Recognition of a Bacillota RNA-binding protein by a helical minibinder

The target was an RNA-binding protein from Bacillota, possibly a single domain of it: MQAPVEIGRVVKSKSGRDKDRFLVVYSYDGGNYVYLVDGALRKVASPKKKKLMHIEPTGCRLDRLVQKLRDHETIMDAEVRKALAAAGFGKDTKPANKEG

The starting design was an 80-residue minibinder: MTEDEQVEALIAELSPADRAIFEAMPPEDQREFRRALRGDLRNPQFASMDPVLKASVAGPMLRARRAARERRRRGRRRRQ

Co-folded model of the target and the binder:
Amino acid sequence: MQAPVEIGRVVKSKSGRDKDRFLVVYSYDGGNYVYLVDGALRKVASPKKKKLMHIEPTGCRLDRLVQKLRDHETIMDAEVRKALAAAGFGKDTKPANKEG
Amino acid sequence: MTEDEQVEALIAELSPADRAIFEAMPPEDQREFRRALRGDLRNPQFASMDPVLKASVAGPMLRARRAARERRRRGRRRRQ
């Protein structure tokens, strides 16, 4: 079952420097793109624009971050990292040296 | 409510700081931002969000677009 690509959805990147990383949908751009953040490689101040076809949604949505966005609260990089980790996506291992 | 009215409502709900960023943009960049929002409205997942959450999407998009433009201007200035 495909989960929707919506604000707060945890997605896996399928391309680029963040391939195989999990990130959060932070914003949209024009119907075919999203902005992704993970609070580390893709910080809130500089989110990564990706086409929908280059991401794979997970079944996890970070509802507390969605609540903060709804309340116009500032989202900090550390909060994104913590939320991803608490949901089981806080991998410390980067693919750079492990498998090439 | 028309798509144009919805786009303008999203812009009107920007924070004062973000509204200032939008208003400082060249007209062509403003038009492209509105076009992007119109594209988002045609996405059922975006269209079904409540107005407050929709407004939370526009600000980050605007700021990301501004940051990219400033990065290009800094690169140009170094060459000039």

The binder met the target mainly through its third, fourth and fifth helices. (Residues belong to the binder unless assigned to the target.) From helix 3, Ala36 and Asp40 hydrogen-bonded to the backbone of the target's Gly30–Gly31 loop. From helix 4, Gln45 lay against target Pro4 and Val5, and Phe46 against target Tyr28. In the following loop, Met49 covered target Ile7 and Tyr28, and Asp50 paired with target Arg70. Helix 5 ran from the target helix bearing Leu69 and Arg70 across the target strands bearing Tyr26 to Asp29 and Tyr35, where Arg65 formed a salt bridge with target Asp29.

All structures and binding outcomes here were computed, and experiments might show something different.

Trial 1. Swapping in A36V+R65K gave a weaker predicted binder than the starting design. The variant could not be placed reliably, so its contacts were unknown. Ala36 had bonded to target Gly30 through its backbone, and Arg65 had paired with target Asp29. Branched valine suits a helix less well than alanine, and lysine keeps arginine's charge without its flat array of hydrogen-bond donors, so either mutation may have been costly.

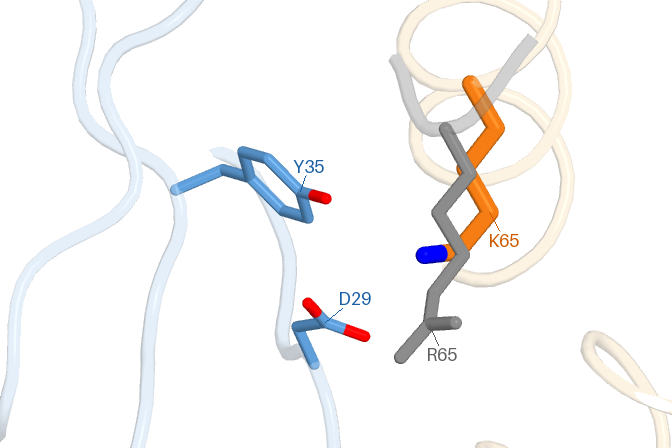
R65K is shown near target Asp29 and Tyr35, with the old side chain gray, the new one orange and the target's residues blue. Dashes in these pictures mark polar contacts in a single prediction; only those that persist from model to model count as bonds in the text.

Trial 2. With P60M+R65Y, the binder's predicted hold on the target loosened greatly. Both sites lay in helix 5, where Pro60 had rested on target Tyr26. No dependable model of the complex emerged. Tyrosine could not have reproduced the salt bridge from Arg65 to target Asp29, a plausible cause, though the methionine may also have contributed.

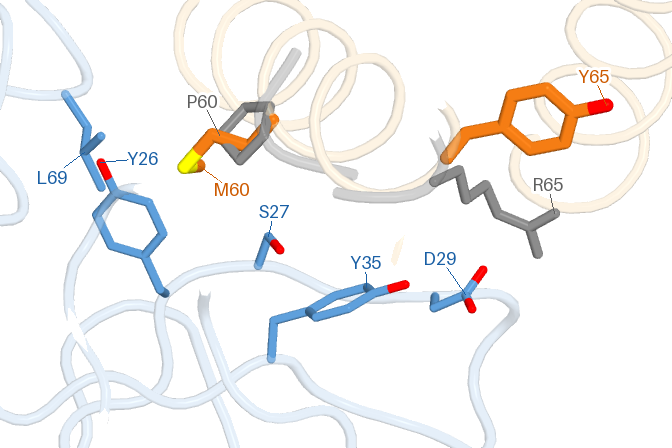
P60M+R65Y is shown with target Tyr26, Ser27, Asp29, Tyr35 and Leu69.

Trial 3. Once D40Y+M61R was made, binding was expected to be far poorer, and the starting design remained the best so far. Asp40 had bonded to the target's glycine loop, and Met61 had lain against target Asp29 and Tyr35. The variant's position was uncertain. A bulky ring at the loop and a new charge at a packed site in helix 5 could each have disturbed the fit.

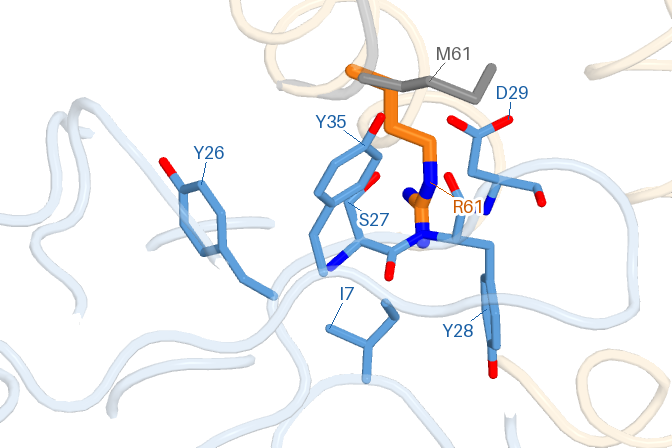
M61R is laid onto the earlier design's pose, among target Ile7, Tyr26 to Asp29, and Tyr35.

Trial 4. When Q45Y+A55T was introduced, the modelled complex was tighter, and this became the best design so far. Tyr45 gave up glutamine's hydrogen bond to the backbone of target Val5, but still packed against target Pro4 and Val5 and also reached target Tyr28 and Leu52. In helix 5, Thr55 hydrogen-bonded to target His72, which alanine had only grazed. This trial alone could not apportion the gain.

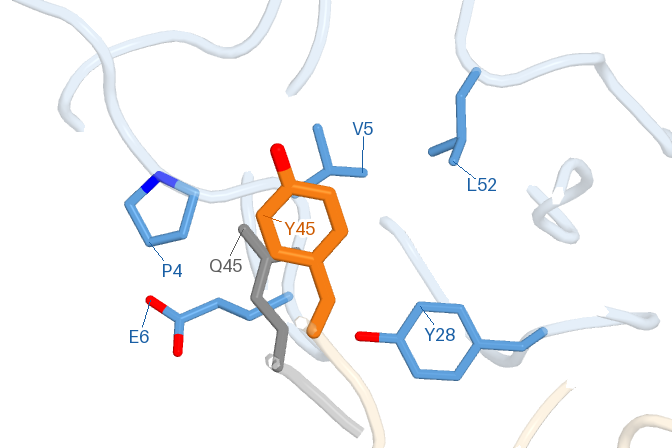
Q45Y is shown with target Pro4, Val5, Glu6, Tyr28 and Leu52.

Trial 5. Swapping in T55A produced a still stronger predicted binder, which was carried forward. The bond from position 55 to target His72 disappeared. Tyr45 exchanged target Tyr28 and Leu52 for target Glu6, Pro44 met target Pro4, and Ser56 bonded to the backbone of target Leu69, while Asn43 lost a bond to target Gly31. Only Q45Y now separated the design from the start, which isolated it as beneficial, probably because a broad ring covered the target's N-terminal loop well. Threonine's hydrogen bond had apparently not been worth the accompanying rearrangement.

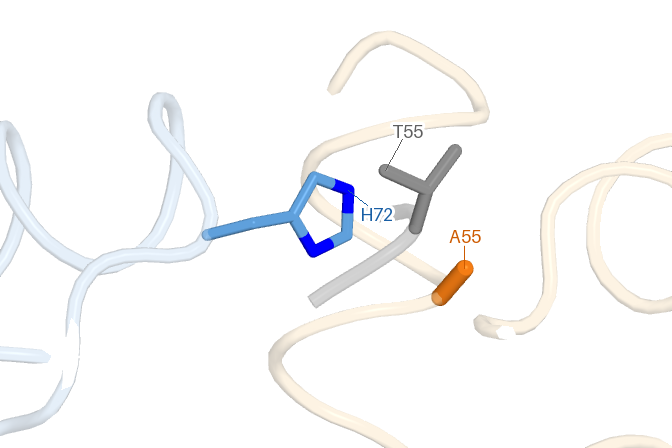
T55A is shown beside target His72.

Trial 6. With A36K+D40N, the computed hold loosened relative to the best design so far. Lys36 leaned on target Asp29, which alanine had only brushed, but formed no salt bridge. Asn40 kept the bond to target Gly30 while losing the one to target Gly31 and aspartate's packing along target Tyr28 to Gly30. A neutral amide may have matched the loop's backbone less well than a carboxylate, although the lysine could have shared the blame.

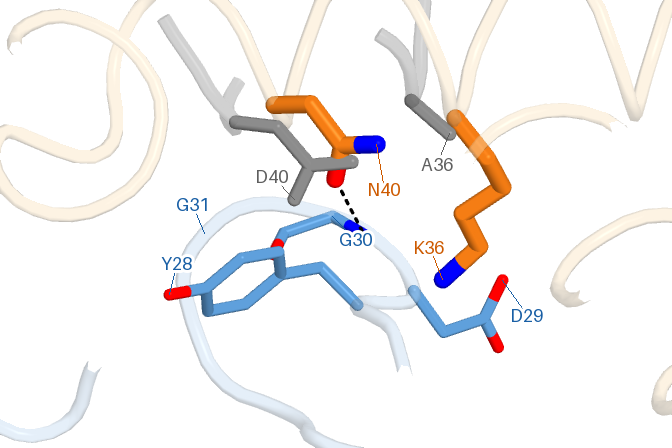
A36K+D40N is shown with target Tyr28, Asp29, Gly30 and Gly31.

Trial 7. After F33Y+P60I was made, binding was predicted to be better, and both mutations joined Q45Y in the best design so far. Position 33, in helix 3, had no lasting contact with the target before or after. Ile60 lay on target Tyr26 and Ser27 as proline had, while Ser56 lost a bond to target His72 and Val57 left target Tyr28. The contacts did not explain the gain. Removing proline may have steadied helix 5, but an indirect effect of Tyr33 could not be excluded.

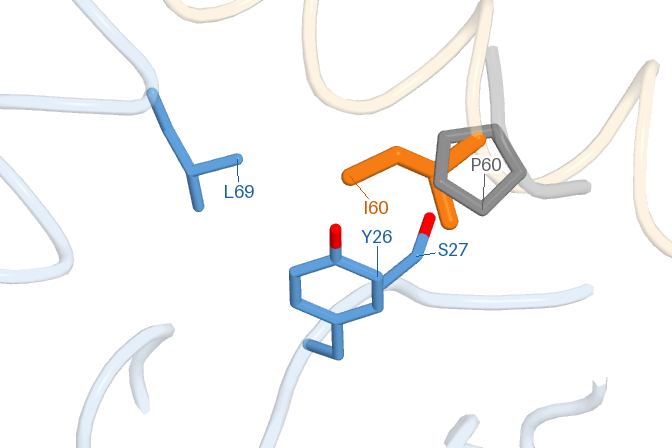
P60I is shown with target Tyr26, Ser27 and Leu69.

Trial 8. When A36H+M49V was introduced, the predicted complex was far weaker. His36 bonded to target Asp29 in place of alanine's backbone bond to target Gly30. The shorter Val49 scarcely reached target Ile7, which methionine had covered. Asp40 also came off target Tyr28, and Pro44 and Tyr45 off target Pro4, suggesting a wider shift that the new bond could not repay.

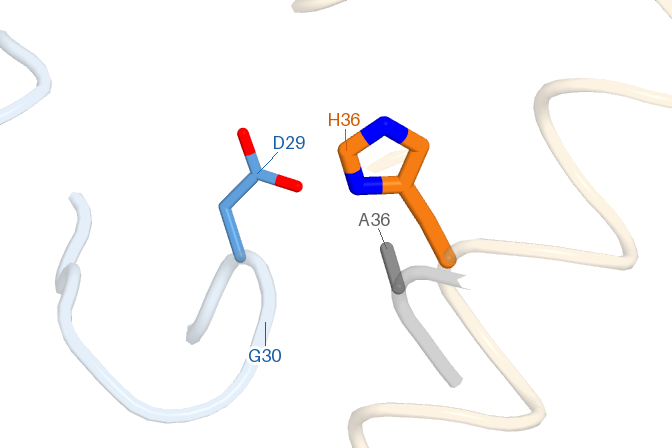
A36H is shown beside target Asp29 and Gly30.

Trial 9. Swapping in A36P+M49I left predicted binding about level with the best design so far, which was retained. Pro36 preserved the backbone bond to target Gly30 and added packing against target Asp29. Ile49 lost steady contact with target Ile7, and Pro44 left target Pro4, but Tyr45 and Val57 gained target Tyr28. Gains and losses may have cancelled.

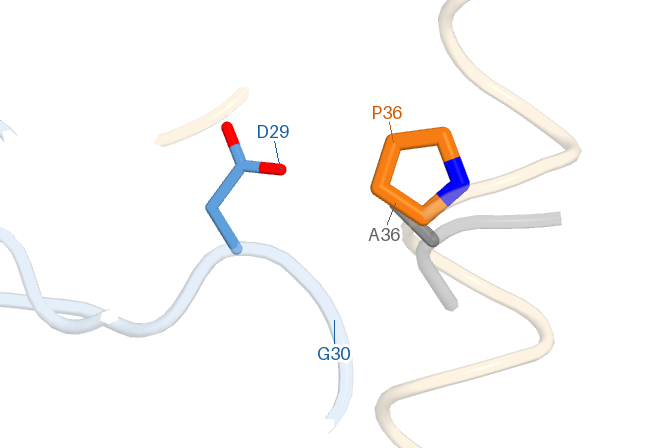
A36P is shown beside target Asp29 and Gly30.

Trial 10. With D40L, the modelled hold on the target loosened. Leucine still packed against target Tyr28 and Asp29 and also covered target Gly30, but its side chain could not hydrogen-bond to the backbone of target Gly30 and Gly31. As a single mutation, it gave the clearest sign that this loop preferred a polar partner to added nonpolar surface.

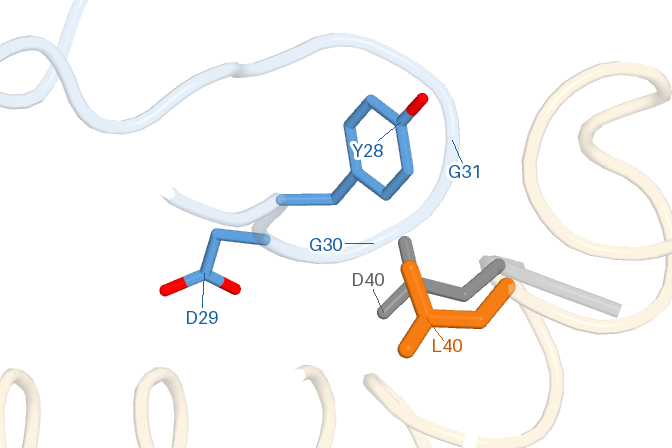
D40L is shown with target Tyr28, Asp29, Gly30 and Gly31.

Trial 11. Once A36H+M61R was made, binding was expected to be much poorer. Arg61 formed a salt bridge with target Asp29 but gave up methionine's packing there and on target Tyr35. His36 lost the backbone bond to target Gly30, and Asp40 left target Tyr28 and sat near the like charge of target Asp29. The new ion pair, made with a residue that Arg65 already engaged, apparently could not offset these changes.

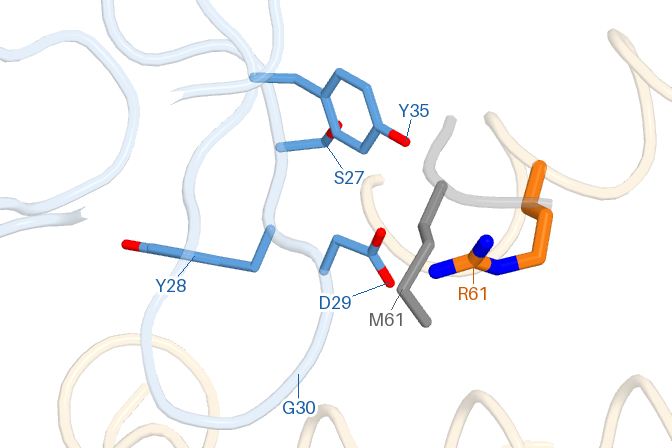
M61R is shown with target Ser27 to Gly30 and Tyr35.

Trial 12. When D50N+S56A was introduced, the computed complex was far weaker, and no trustworthy arrangement was found. Asp50 had paired with target Arg70, and Ser56 had bonded to the backbone of target Leu69. Though modest in size, the mutations removed a charge and a hydroxyl, and so may have released the binder from the same target helix together.

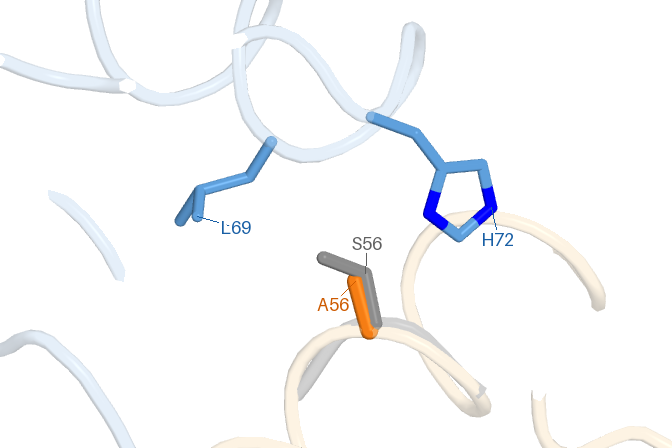
S56A is laid onto the earlier design's pose, near target Leu69 and His72.

Trial 13. Swapping in D40W+L53F gave a much weaker predicted binder, whose placement was unresolved. Asp40 had held the target's glycine loop, and Leu53, in helix 5, had nestled against target Leu69 and Arg70. Tryptophan removed the carboxylate, and either aromatic ring may have been too large for its site.

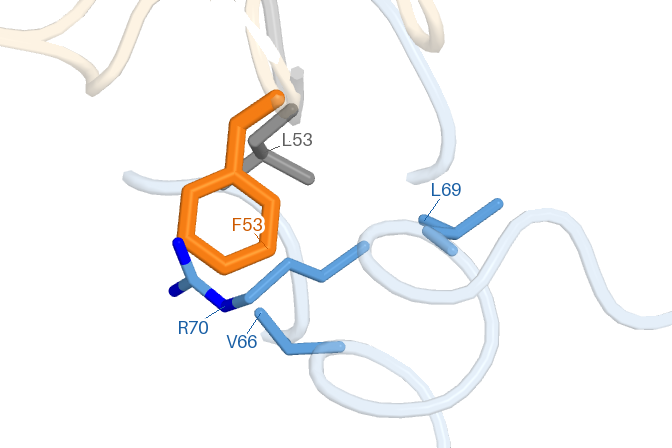
L53F is laid onto the earlier design's pose, near target Val66, Leu69 and Arg70.

Trial 14. With G39V+F46L, the predicted hold slackened. In helix 3, Val39 pressed on target Gly30, which glycine had hardly touched, and Leu46 kept phenylalanine's contact with target Tyr28. The contacts offered no clear cause. Crowding of the target loop and loss of an aromatic partner for target Tyr28 were both possible.

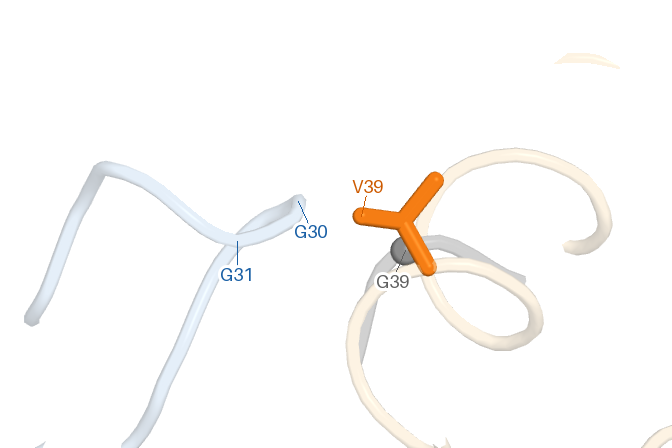
G39V is shown beside target Gly30 and Gly31.

Trial 15. After M49F+R65M was made, binding was predicted to be far poorer. Phe49 kept target Ile7 and added target Tyr28, but Met65 only skimmed target Asp29 and Tyr35. Asp40 lost its packing on target Tyr28, as did Met61 on target Tyr35. Removing Arg65 ended its close approach to the like charge of target Lys49, yet the lost salt bridge may have mattered more. Displacement of neighbours by Phe49 was another possibility.

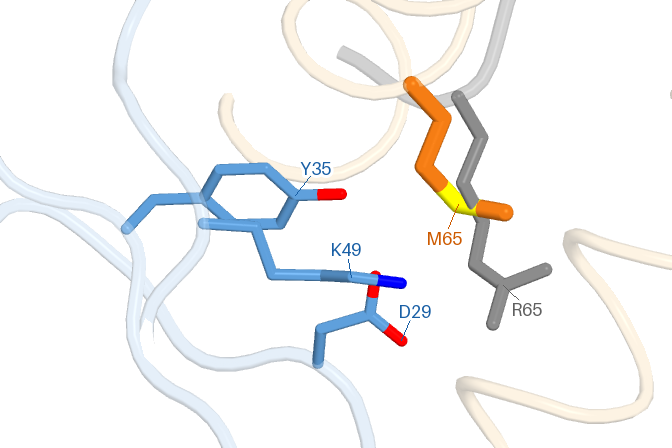
R65M is shown with target Asp29, Tyr35 and Lys49.

Trial 16. When N43Y was introduced, the modelled complex was far weaker and had no reliable geometry. Asn43, in the loop before helix 4, had made only glancing contact with target Pro4 and Tyr28, so lost contacts hardly explained the result. Asparagine may have supported the shape of that loop, or there may have been no room for a ring.

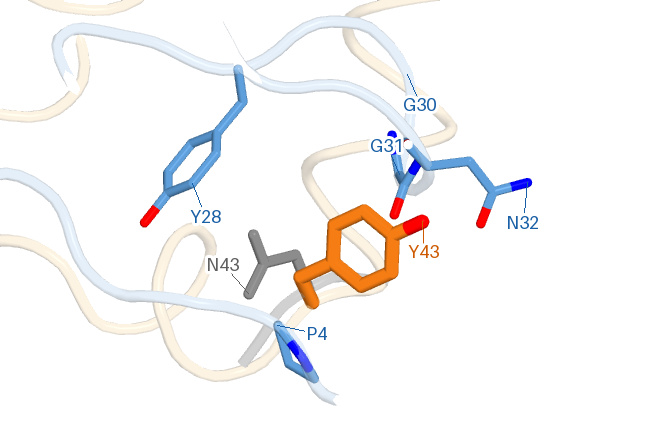
N43Y is laid onto the earlier design's pose, near target Pro4, Tyr28, Gly30, Gly31 and Asn32.

The best design overall came from trial 7, carried F33Y+Q45Y+P60I, and was predicted to bind far better than the start, with a confidently modelled interface: MTEDEQVEALIAELSPADRAIFEAMPPEDQREYRRALRGDLRNPYFASMDPVLKASVAGIMLRARRAARERRRRGRRRRQ

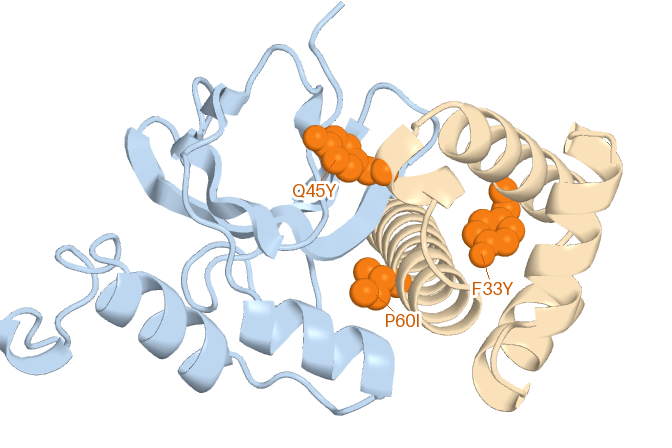
The final complex is shown with the target pale blue, the binder pale orange and the side chains that differ from the start as orange spheres.

The predictions favored a binder that combined nonpolar packing with polar anchors. Tyrosine at position 45, over target Pro4 to Glu6, was the one gain over the start traceable to a single residue. Phe46 lay on target Tyr28 and Met49 on target Ile7, while helix 5 presented Leu53, Val57, Ile60 and Met61 to the target's helix and strands. Isoleucine was preferred to proline at position 60, at least alongside Tyr33.

Among the anchors, the evidence was clearest for Asp40, a small hydrogen-bond acceptor facing the backbone of target Gly30 and Gly31. The predictions also favored keeping Arg65 for target Asp29, Asp50 for target Arg70 and the Ser56 hydroxyl for target Leu69, though these were altered only in paired mutations. Position 36 fared best with alanine or proline, both bonding through the backbone to target Gly30. The predictions disfavored leucine at 40, tyrosine at 43 and threonine at 55 and, less directly, histidine at 36, arginine at 61 and added bulk at 39 or 53. A new hydrogen bond or salt bridge brought no predicted benefit when it came with the loss of contacts around it.